Designing a minibinder against a Vulcanisaeta MoaD family protein

The binder covers a leucine-rich stretch of beta sheet on its target, a MoaD family protein from Vulcanisaeta. Charged side chains, short helices, loops and the C-terminal tail border this greasy patch, and the 64-residue minibinder lays two helices across it.

Target sequence: MKIYVKFLTLLYEMTKTLRTEIELPDGATLLDLIRKIDNAIYPGFSKVILDCNNKIKDKFLVLINGRSPDFLNGVDTKLSDGDEVTFLPHCGVA

Starting binder: MSAKEVAKIIREQTEEIPELIGQILRNAPPEEPEKAAEIIASIMKAQAVFVERMLERAKEEENQ

The predicted pose of the binder on its target:
């Protein structure tokens, strides 16, 4: 299946990529996508984004078709063909 | 990086934001409307910081 990935602001600067398409097996999760980015786009991406428990760090925001995985299944959320996943910094945490 | 390159980058990033906001609003769970607003506010802040950083880079190139 094909996933559309966007990197905004700080993460655009880090990856040097605004938009890319990532091919994943059917049934792949958000975690699988993040790991694929390590191999395809920026080595160490998962280490920047995830903590030691494989949870998205509070200083980053990930959106799947505009929805936070916190309301889904976190990094274990299954993706669908044509999903749009956006990575950016989370600003506004006090 | 030149002012022309900076303007292009800012435009490309800015052009993504209306579609993303639209997705957030269309797909927001109705029981948590303030979450959608918080996410949108975070996006706007991140963009403002990015724009300032990019303008700083253009200024430094000009002063070389």
């Amino acid at each position: 299946m094909k996933i559309y990935v966007k990197f905004l602001t700080l993460l655009y600067e880090m990856t040097k990529t605004l938009r890319t398409e990532i091919e994943l097996p059917d049934g792949a999760t958000l975690l699988d996508l993040i790991r694929k980015i390590d191999n395809a786009i920026y080595p160490g991406f998962s280490k920047v984004i995830l903590d030691c428990n494989n949870k998205i760090k509070d200083k980053f925001l990930v959106l799947i078709n505009g929805r936070s995985p916190d309301f889904l299944n976190g990094v274990d959320t299954k993706l669908s063909d044509g999903d749009e996943v956006t990575f950016l910094p989370h600003c506004g945490v006090a | 990086m030149s002012a022309k390159e900076v303007a292009k980058i800012i435009r490309e990033q800015t052009e993504e934001i209306p579609e993303l906001i639209g997705q957030i609003l269309r797909n927001a769970p109705p029981e948590e409307p303030e979450k959608a607003a918080e996410i949108i506010a975070s996006i706007m802040k991140a963009q403002a910081v990015f724009v300032e950083r990019m303008l700083e880079r253009a200024k430094e190139e000009e002063n070389q």

All structures and outcomes here are computed, and none has been checked by experiment. Each step makes substitutions in the reference, the best binder so far, and is judged against it. Residues belong to the binder unless marked as the target's.

1. What do valine in place of Glu16, leucine in place of Ile39 and tyrosine in place of Phe50 do to binding? Result: They are predicted to impair it. Val16 keeps contact with target Leu8 but forfeits the salt bridges to target Lys6 and Arg19, a plausible cost. Leu39 adds contact with target Leu61, and Tyr50 hydrogen-bonds to target Glu13, which loses its salt bridge to binder Arg53.

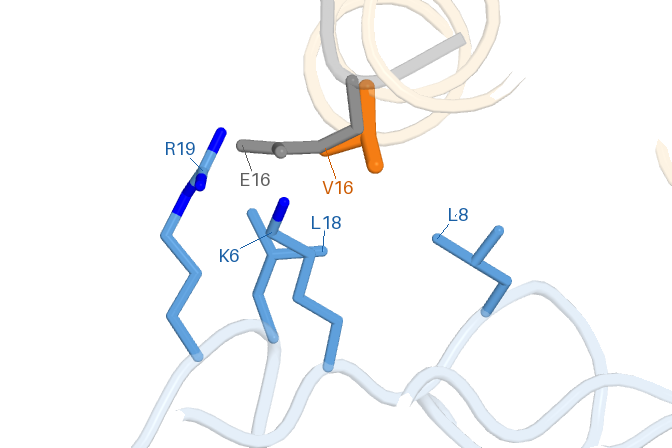
Valine in place of Glu16 near target Lys6, Leu8 and Arg19, with the old side chain gray, the new one orange and target residues blue. Throughout, dashed lines are the polar contacts of just the one model drawn; the text counts only contacts that most of the models share.

2. Would a variant with asparagine in place of Gln13, valine in place of Ile24, arginine in place of Pro33 and leucine in place of Val49 outcompete the reference? Result: Yes, it is predicted to, and it becomes the reference. The shorter Asn13 and Val24 let go of target Leu8 and Leu63 respectively, though Asn13 keeps the hydrogen bond to the backbone of target Thr9. Arg33 makes no lasting contact, and Leu49 grazes target Cys91. A new salt bridge from Glu32 to target Arg67 may help, but no single substitution can be credited.

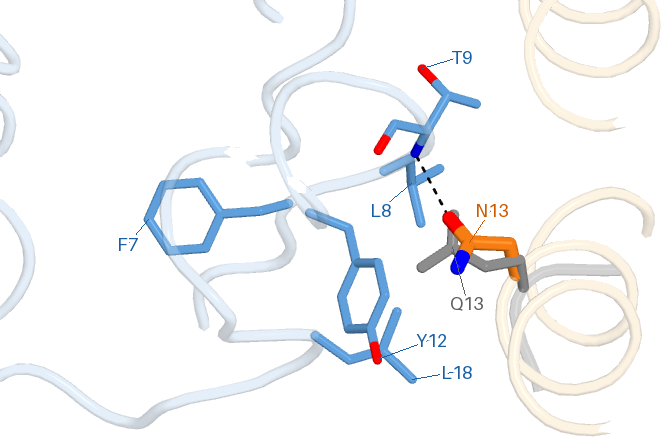
Asparagine in place of Gln13, beside target Leu8, Thr9 and Tyr12.

3. How do tyrosine in place of Glu32 and phenylalanine in place of Ile43 affect the favourability of binding? Result: It goes down in the prediction. Tyr32 hydrogen-bonds to the backbone of target Gly66 and Ser68, which may not repay the lost salt bridge to target Arg67. Phe43 rests against target Leu88, as isoleucine does.

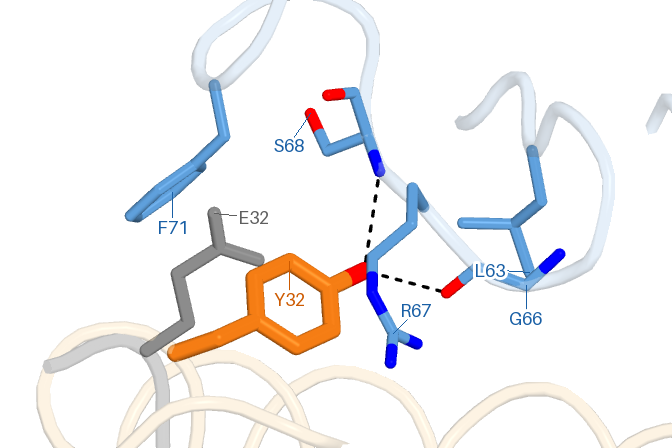
Tyrosine in place of Glu32, with target Gly66, Arg67, Ser68 and Phe71.

4. What is the effect of isoleucine in place of Val24, glutamate in place of Ala46 and valine in place of Phe50? Result: Very unfavourable, as predicted binding suffers greatly. Ile24 regains target Leu63, and Val50 still meets target Thr9. Glu46 hydrogen-bonds to that threonine, but it brings bulk and charge where alanine just brushes target Leu88, Pro89 and Cys91. Partly burying a carboxylate there could be costly.

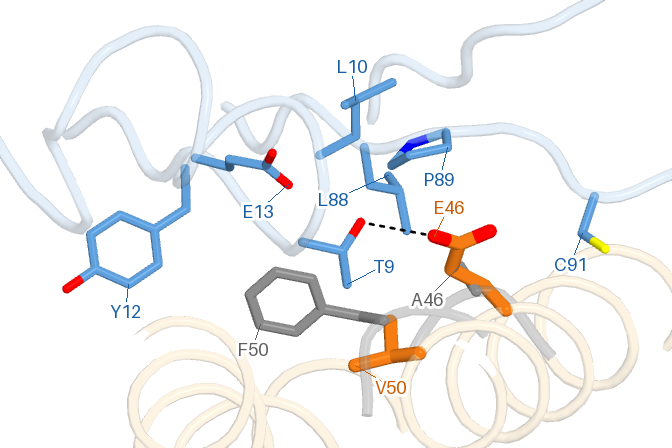
Glutamate in place of Ala46 and valine in place of Phe50, near target Thr9 and Pro89.

5. What is the binding outcome of tyrosine in place of Val24, tryptophan in place of Glu32 and tyrosine in place of Lys35? Result: Severely impaired binding is predicted. In the reference, these positions meet target Gly66, Arg67 and Phe71. Three large rings might crowd that area, but the variant cannot be placed reliably, so its contacts are unknown.

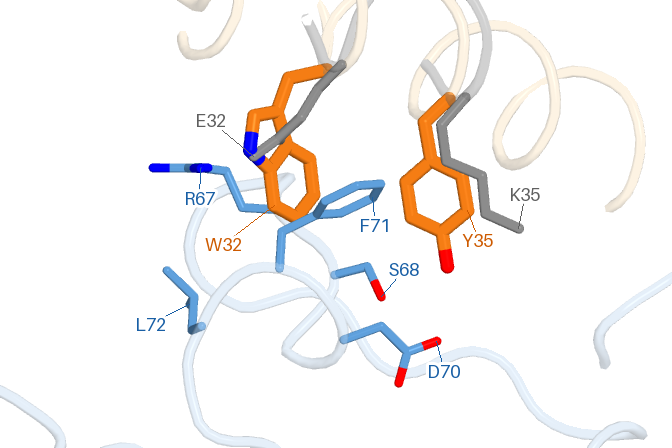
Tryptophan in place of Glu32 and tyrosine in place of Lys35, overlaid on the reference pose near target Arg67 and Phe71.

6. Would arginine in place of both Pro29 and Lys45 disrupt binding? Result: No, predicted binding is enhanced, and both are carried forward. Arg45 stays against target Cys91 and hydrogen-bonds to its backbone, whereas lysine bonds to that of target Gly92. Arginine's several hydrogen-bond donors may suit this tail. Arg29, in the binder's loop, sits near the like-charged target Arg67, which offers no obvious benefit.

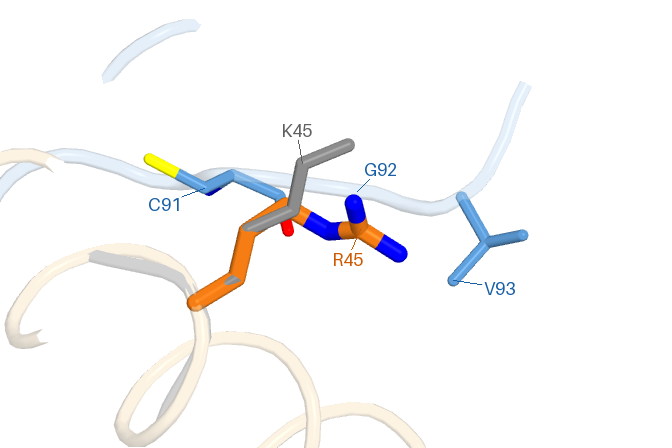
Arginine in place of Lys45, beside target Cys91, Gly92 and Val93.

7. What do glutamine in place of Glu16, lysine in place of Glu32 and isoleucine in place of Arg45 do to binding? Result: They impair it sharply in the model. Gln16 hydrogen-bonds to target Lys6 but forms no salt bridges, Lys32 cannot pair with target Arg67, and Ile45 loses the hydrogen bond to target Cys91. All three still touch the target, suggesting that packing alone is not enough.

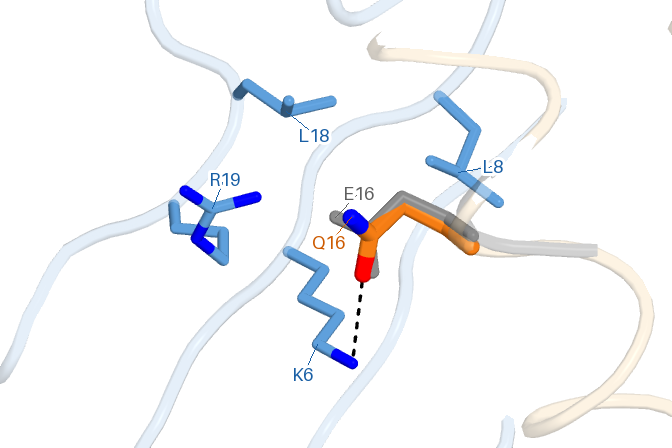
Glutamine in place of Glu16, with target Lys6, Leu8 and Arg19.

8. Would histidine in place of Ser42 and tyrosine in place of Arg45 let the variant outcompete the reference? Result: No, it is expected to lose. His42 hydrogen-bonds to target His90, and both rings lie against target Cys91. However, both positions give up their hydrogen bonds to that cysteine's backbone, which may be the better way to hold the tail.

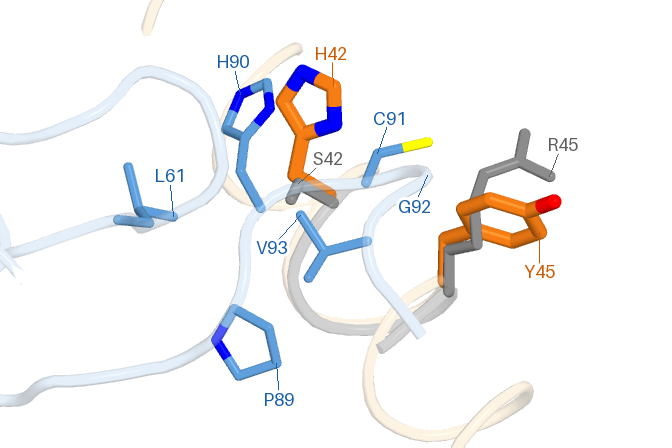
Histidine in place of Ser42 and tyrosine in place of Arg45, near target His90 and Cys91.

9. How is the favourability of binding affected by leucine in place of Ile17, tryptophan in place of Glu32 and phenylalanine in place of Leu49? Result: It is computed to fall steeply. Trp32 only skims target Arg67 and Phe71, and the missing salt bridge is again a suspect. Phe49 sits more firmly on target Cys91, while Leu17, like isoleucine, hardly reaches target Leu8.

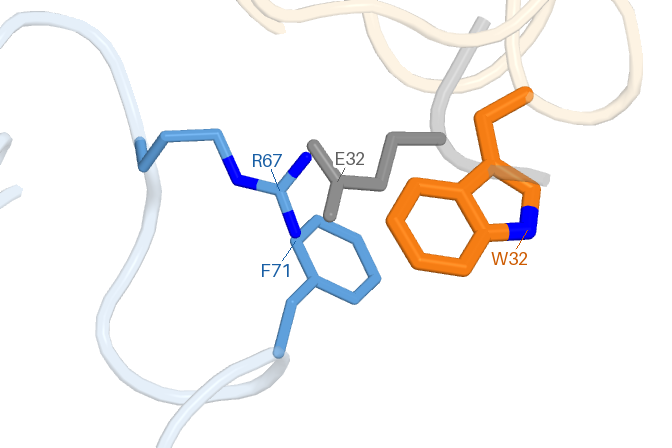
Tryptophan in place of Glu32, beside target Arg67 and Phe71.

10. What effect do proline in place of Met1, methionine in place of Arg53 and valine in place of Ala58 have? Result: A favourable one, as predicted binding improves, and all three join the reference. Met53 keeps contact with target Leu10 while dropping the salt bridge to target Glu13. A nonpolar side chain may suit that leucine, though Pro1 and Val58, which make no lasting target contact, could contribute indirectly.

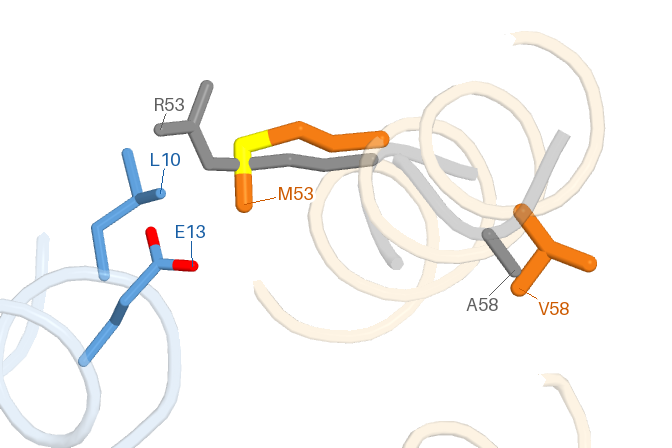
Methionine in place of Arg53 and valine in place of Ala58, with target Leu10 and Glu13.

11. What outcome follows from arginine in place of Lys8, asparagine in place of Gln47 and leucine in place of Met54? Result: Improved binding is predicted, making this the reference. Arg8 now brushes target Tyr12, while Asn47 and Leu54 keep faint contacts with target Thr9 and Glu13 respectively. Phe50 settles against that glutamate too, but these small shifts do not clearly explain the gain.

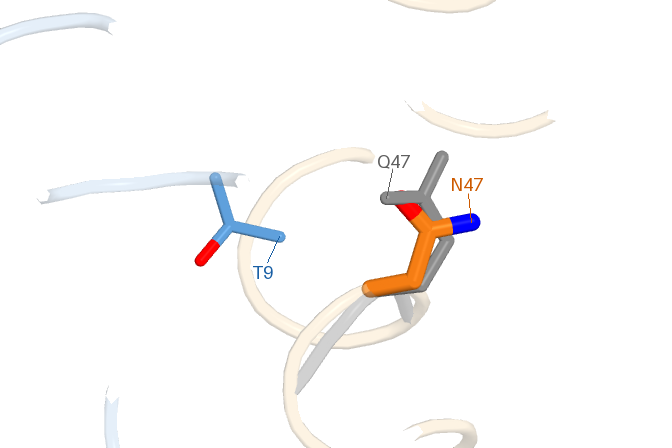
Asparagine in place of Gln47, near target Thr9.

12. Would arginine in place of Glu15 and alanine in place of Ile17 disrupt binding? Result: Yes, modelled binding is badly disrupted. Neither position holds the target consistently before or after, so direct contacts give no explanation. The small alanine might leave a gap in the binder's own packing, or the charge reversal might matter.

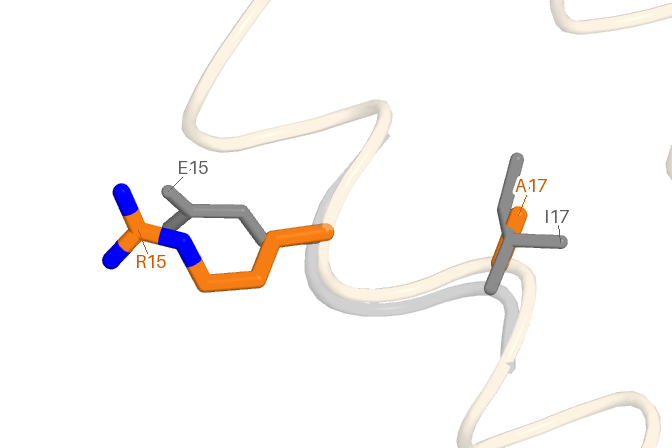
Arginine in place of Glu15 and alanine in place of Ile17, with no target residue close enough to draw.

13. What do arginine in place of Gly22, glycine in place of Glu31 and alanine in place of Lys35 do to binding? Result: No appreciable effect is predicted, so the reference stays. Positions 22 and 31 remain off the interface. Ala35 still meets target Phe71, suggesting that lysine's length and charge are dispensable here.

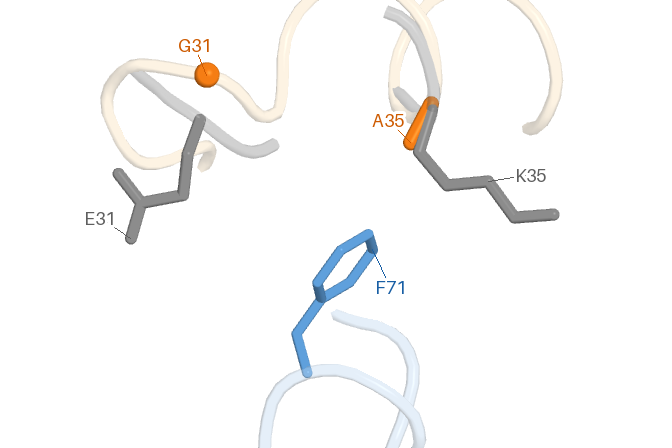
Alanine in place of Lys35 and glycine in place of Glu31, with target Phe71.

14. Would a variant with lysine in place of Asn27, asparagine in place of Arg29, threonine in place of Asn47 and aspartate in place of Leu54 outcompete the reference? Result: No, it is predicted to lose heavily. Lys27 loses the hydrogen bond to the backbone of target Asn65, and Asp54 puts negative charge beside target Glu13. Either could outweigh removing Arg29's positive charge from near target Arg67. Thr47 keeps a light touch on target Thr9.

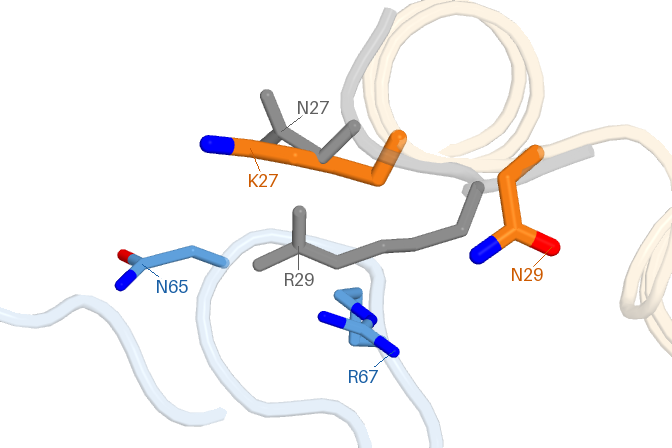
Lysine in place of Asn27 and asparagine in place of Arg29, near target Asn65 and Arg67.

15. How do leucine in place of Lys4, aspartate in place of Glu19, arginine in place of Gly22 and methionine in place of Ala48 affect the favourability of binding? Result: It is essentially unaffected in the model, and none is kept. Asp19, like glutamate, leaves a negative charge near target Glu84. The other positions do not engage the target before or after.

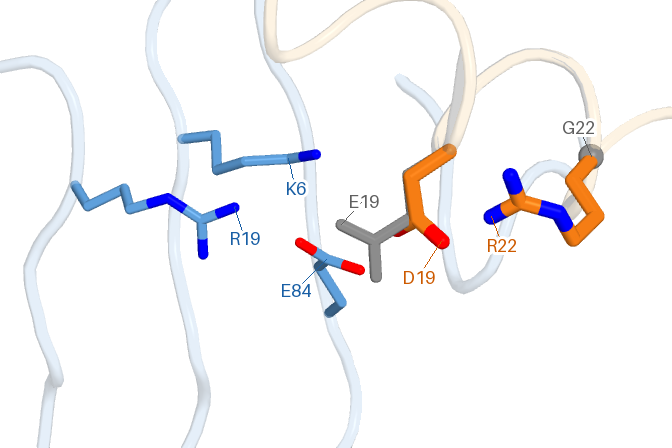
Aspartate in place of Glu19 and arginine in place of Gly22, with target Lys6, Arg19 and Glu84.

16. What is the effect of alanine in place of Ile17, arginine in place of Gly22 and glycine in place of Glu31? Result: Strongly unfavourable for predicted binding. Their only new contact is a faint one between Gly31 and target Phe71. Since Arg22 and Gly31 are tolerated in step 13, suspicion falls on Ala17.

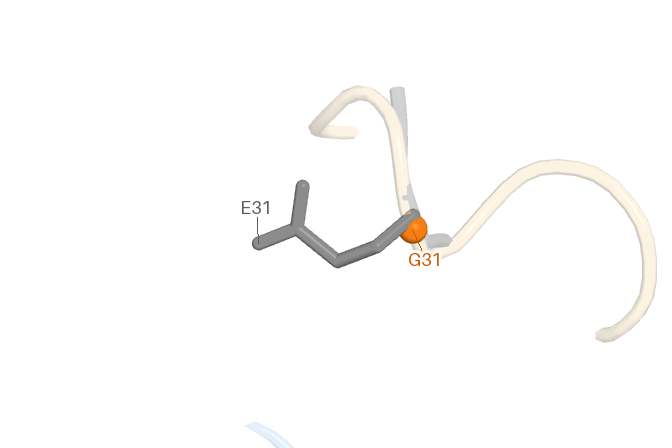
Glycine in place of Glu31, with no target residue near enough to show.

17. What is the binding outcome of alanine in place of Ile17 and aspartate in place of Glu19? Result: Greatly impaired binding is predicted. Asp19 no longer sits near target Glu84, which should do no harm, and Ala17 stays clear of the target. With Asp19 tolerated in step 15, the likely cause is again the loss of Ile17, which may brace the binder's helices.

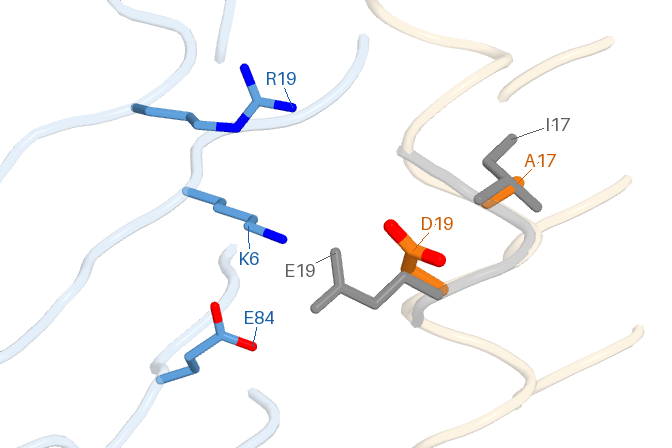
Aspartate in place of Glu19 and alanine in place of Ile17, with target Lys6, Arg19 and Glu84.

18. Would aspartate in place of Glu19 and alanine in place of Lys35 disrupt binding? Result: No, computed binding looks undisturbed, and the reference stands. Asp19 again lies away from target Glu84, and Ala35 retains contact with target Phe71. Another harmless appearance of Asp19 strengthens the case against Ala17 in step 17.

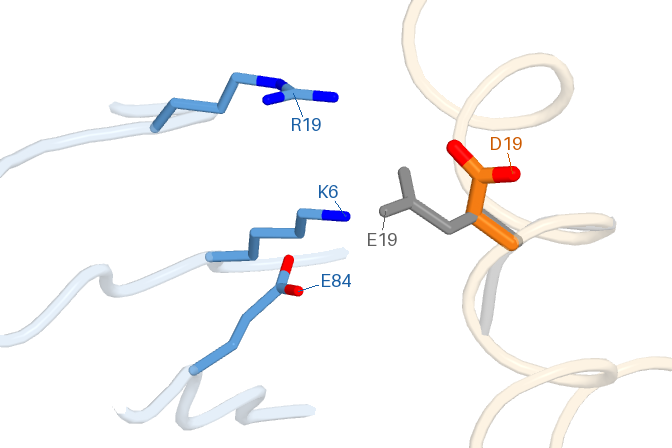
Aspartate in place of Glu19, with target Lys6, Arg19 and Glu84.

19. What do tyrosine in place of Glu16, glutamate in place of Arg45 and valine in place of Ala46 do to binding? Result: They are predicted to impair it severely. Tyr16 trades the salt bridges to target Lys6 and Arg19 for a hydrogen bond to target Thr86, and Glu45 loses touch with target Gly92. Val46 adds contacts with target Thr9 and Pro89, which could reflect crowding.

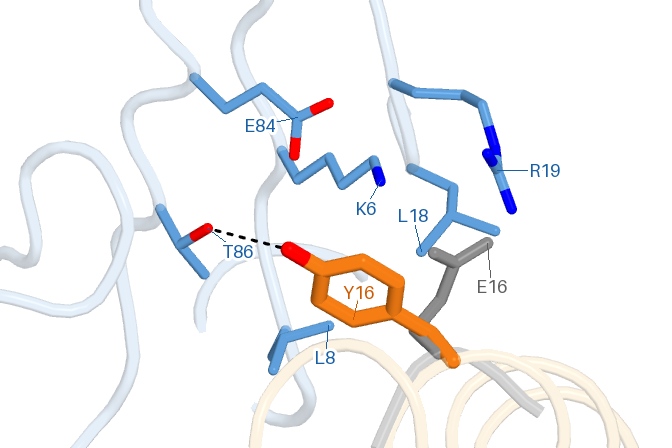
Tyrosine in place of Glu16, near target Lys6, Leu8, Arg19 and Thr86.

The best design is the one from step 11, which combines the substitutions of steps 2, 6, 10 and 11. Its interface is modelled with confidence, and it is predicted to bind far better than the starting binder.

Final binder: PSAKEVARIIRENTEEIPELIGQVLRNARPEEREKAAEIIASIMRANALFVEMLLERVKEEENQ

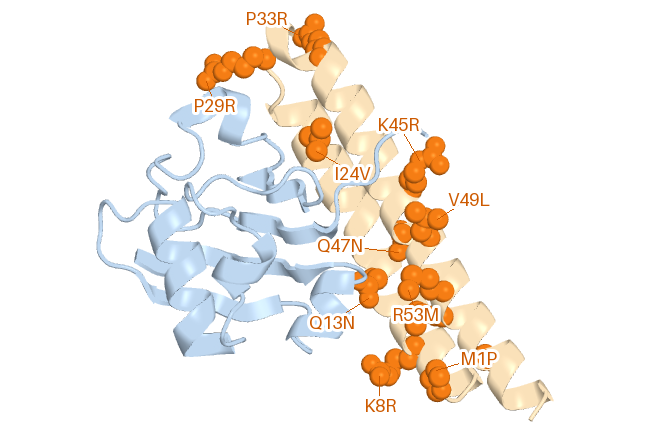
The final complex, with the target pale blue, the binder pale orange and side chains that differ from the start as orange spheres.

The predictions favour a nonpolar centre, with Leu20, Ile39 and Ile43 covering target Leu61, Leu63 and Leu88, and with Phe50 and Met53 against target Leu10. At the edges they favour glutamate at position 16, facing target Lys6 and Arg19, and at position 32, facing target Arg67. Every variant replacing either glutamate fares worse, although neither is changed alone. Polar Asn13, Gln23, Asn27 and Ser42 hydrogen-bond to the target's backbone, while arginine at 45 and a small residue at 46 appear to suit its tail.

The same predictions argue against aromatic rings at 16, 32, 42 or 45, and against negative charge at 46 or 54, though each of these appears only alongside other substitutions. Position 19 tolerates a shorter acid, 22 an arginine and 35 an alanine. The best-supported warning is to avoid shrinking Ile17 to alanine, since a side chain can matter to predicted binding while scarcely meeting the target.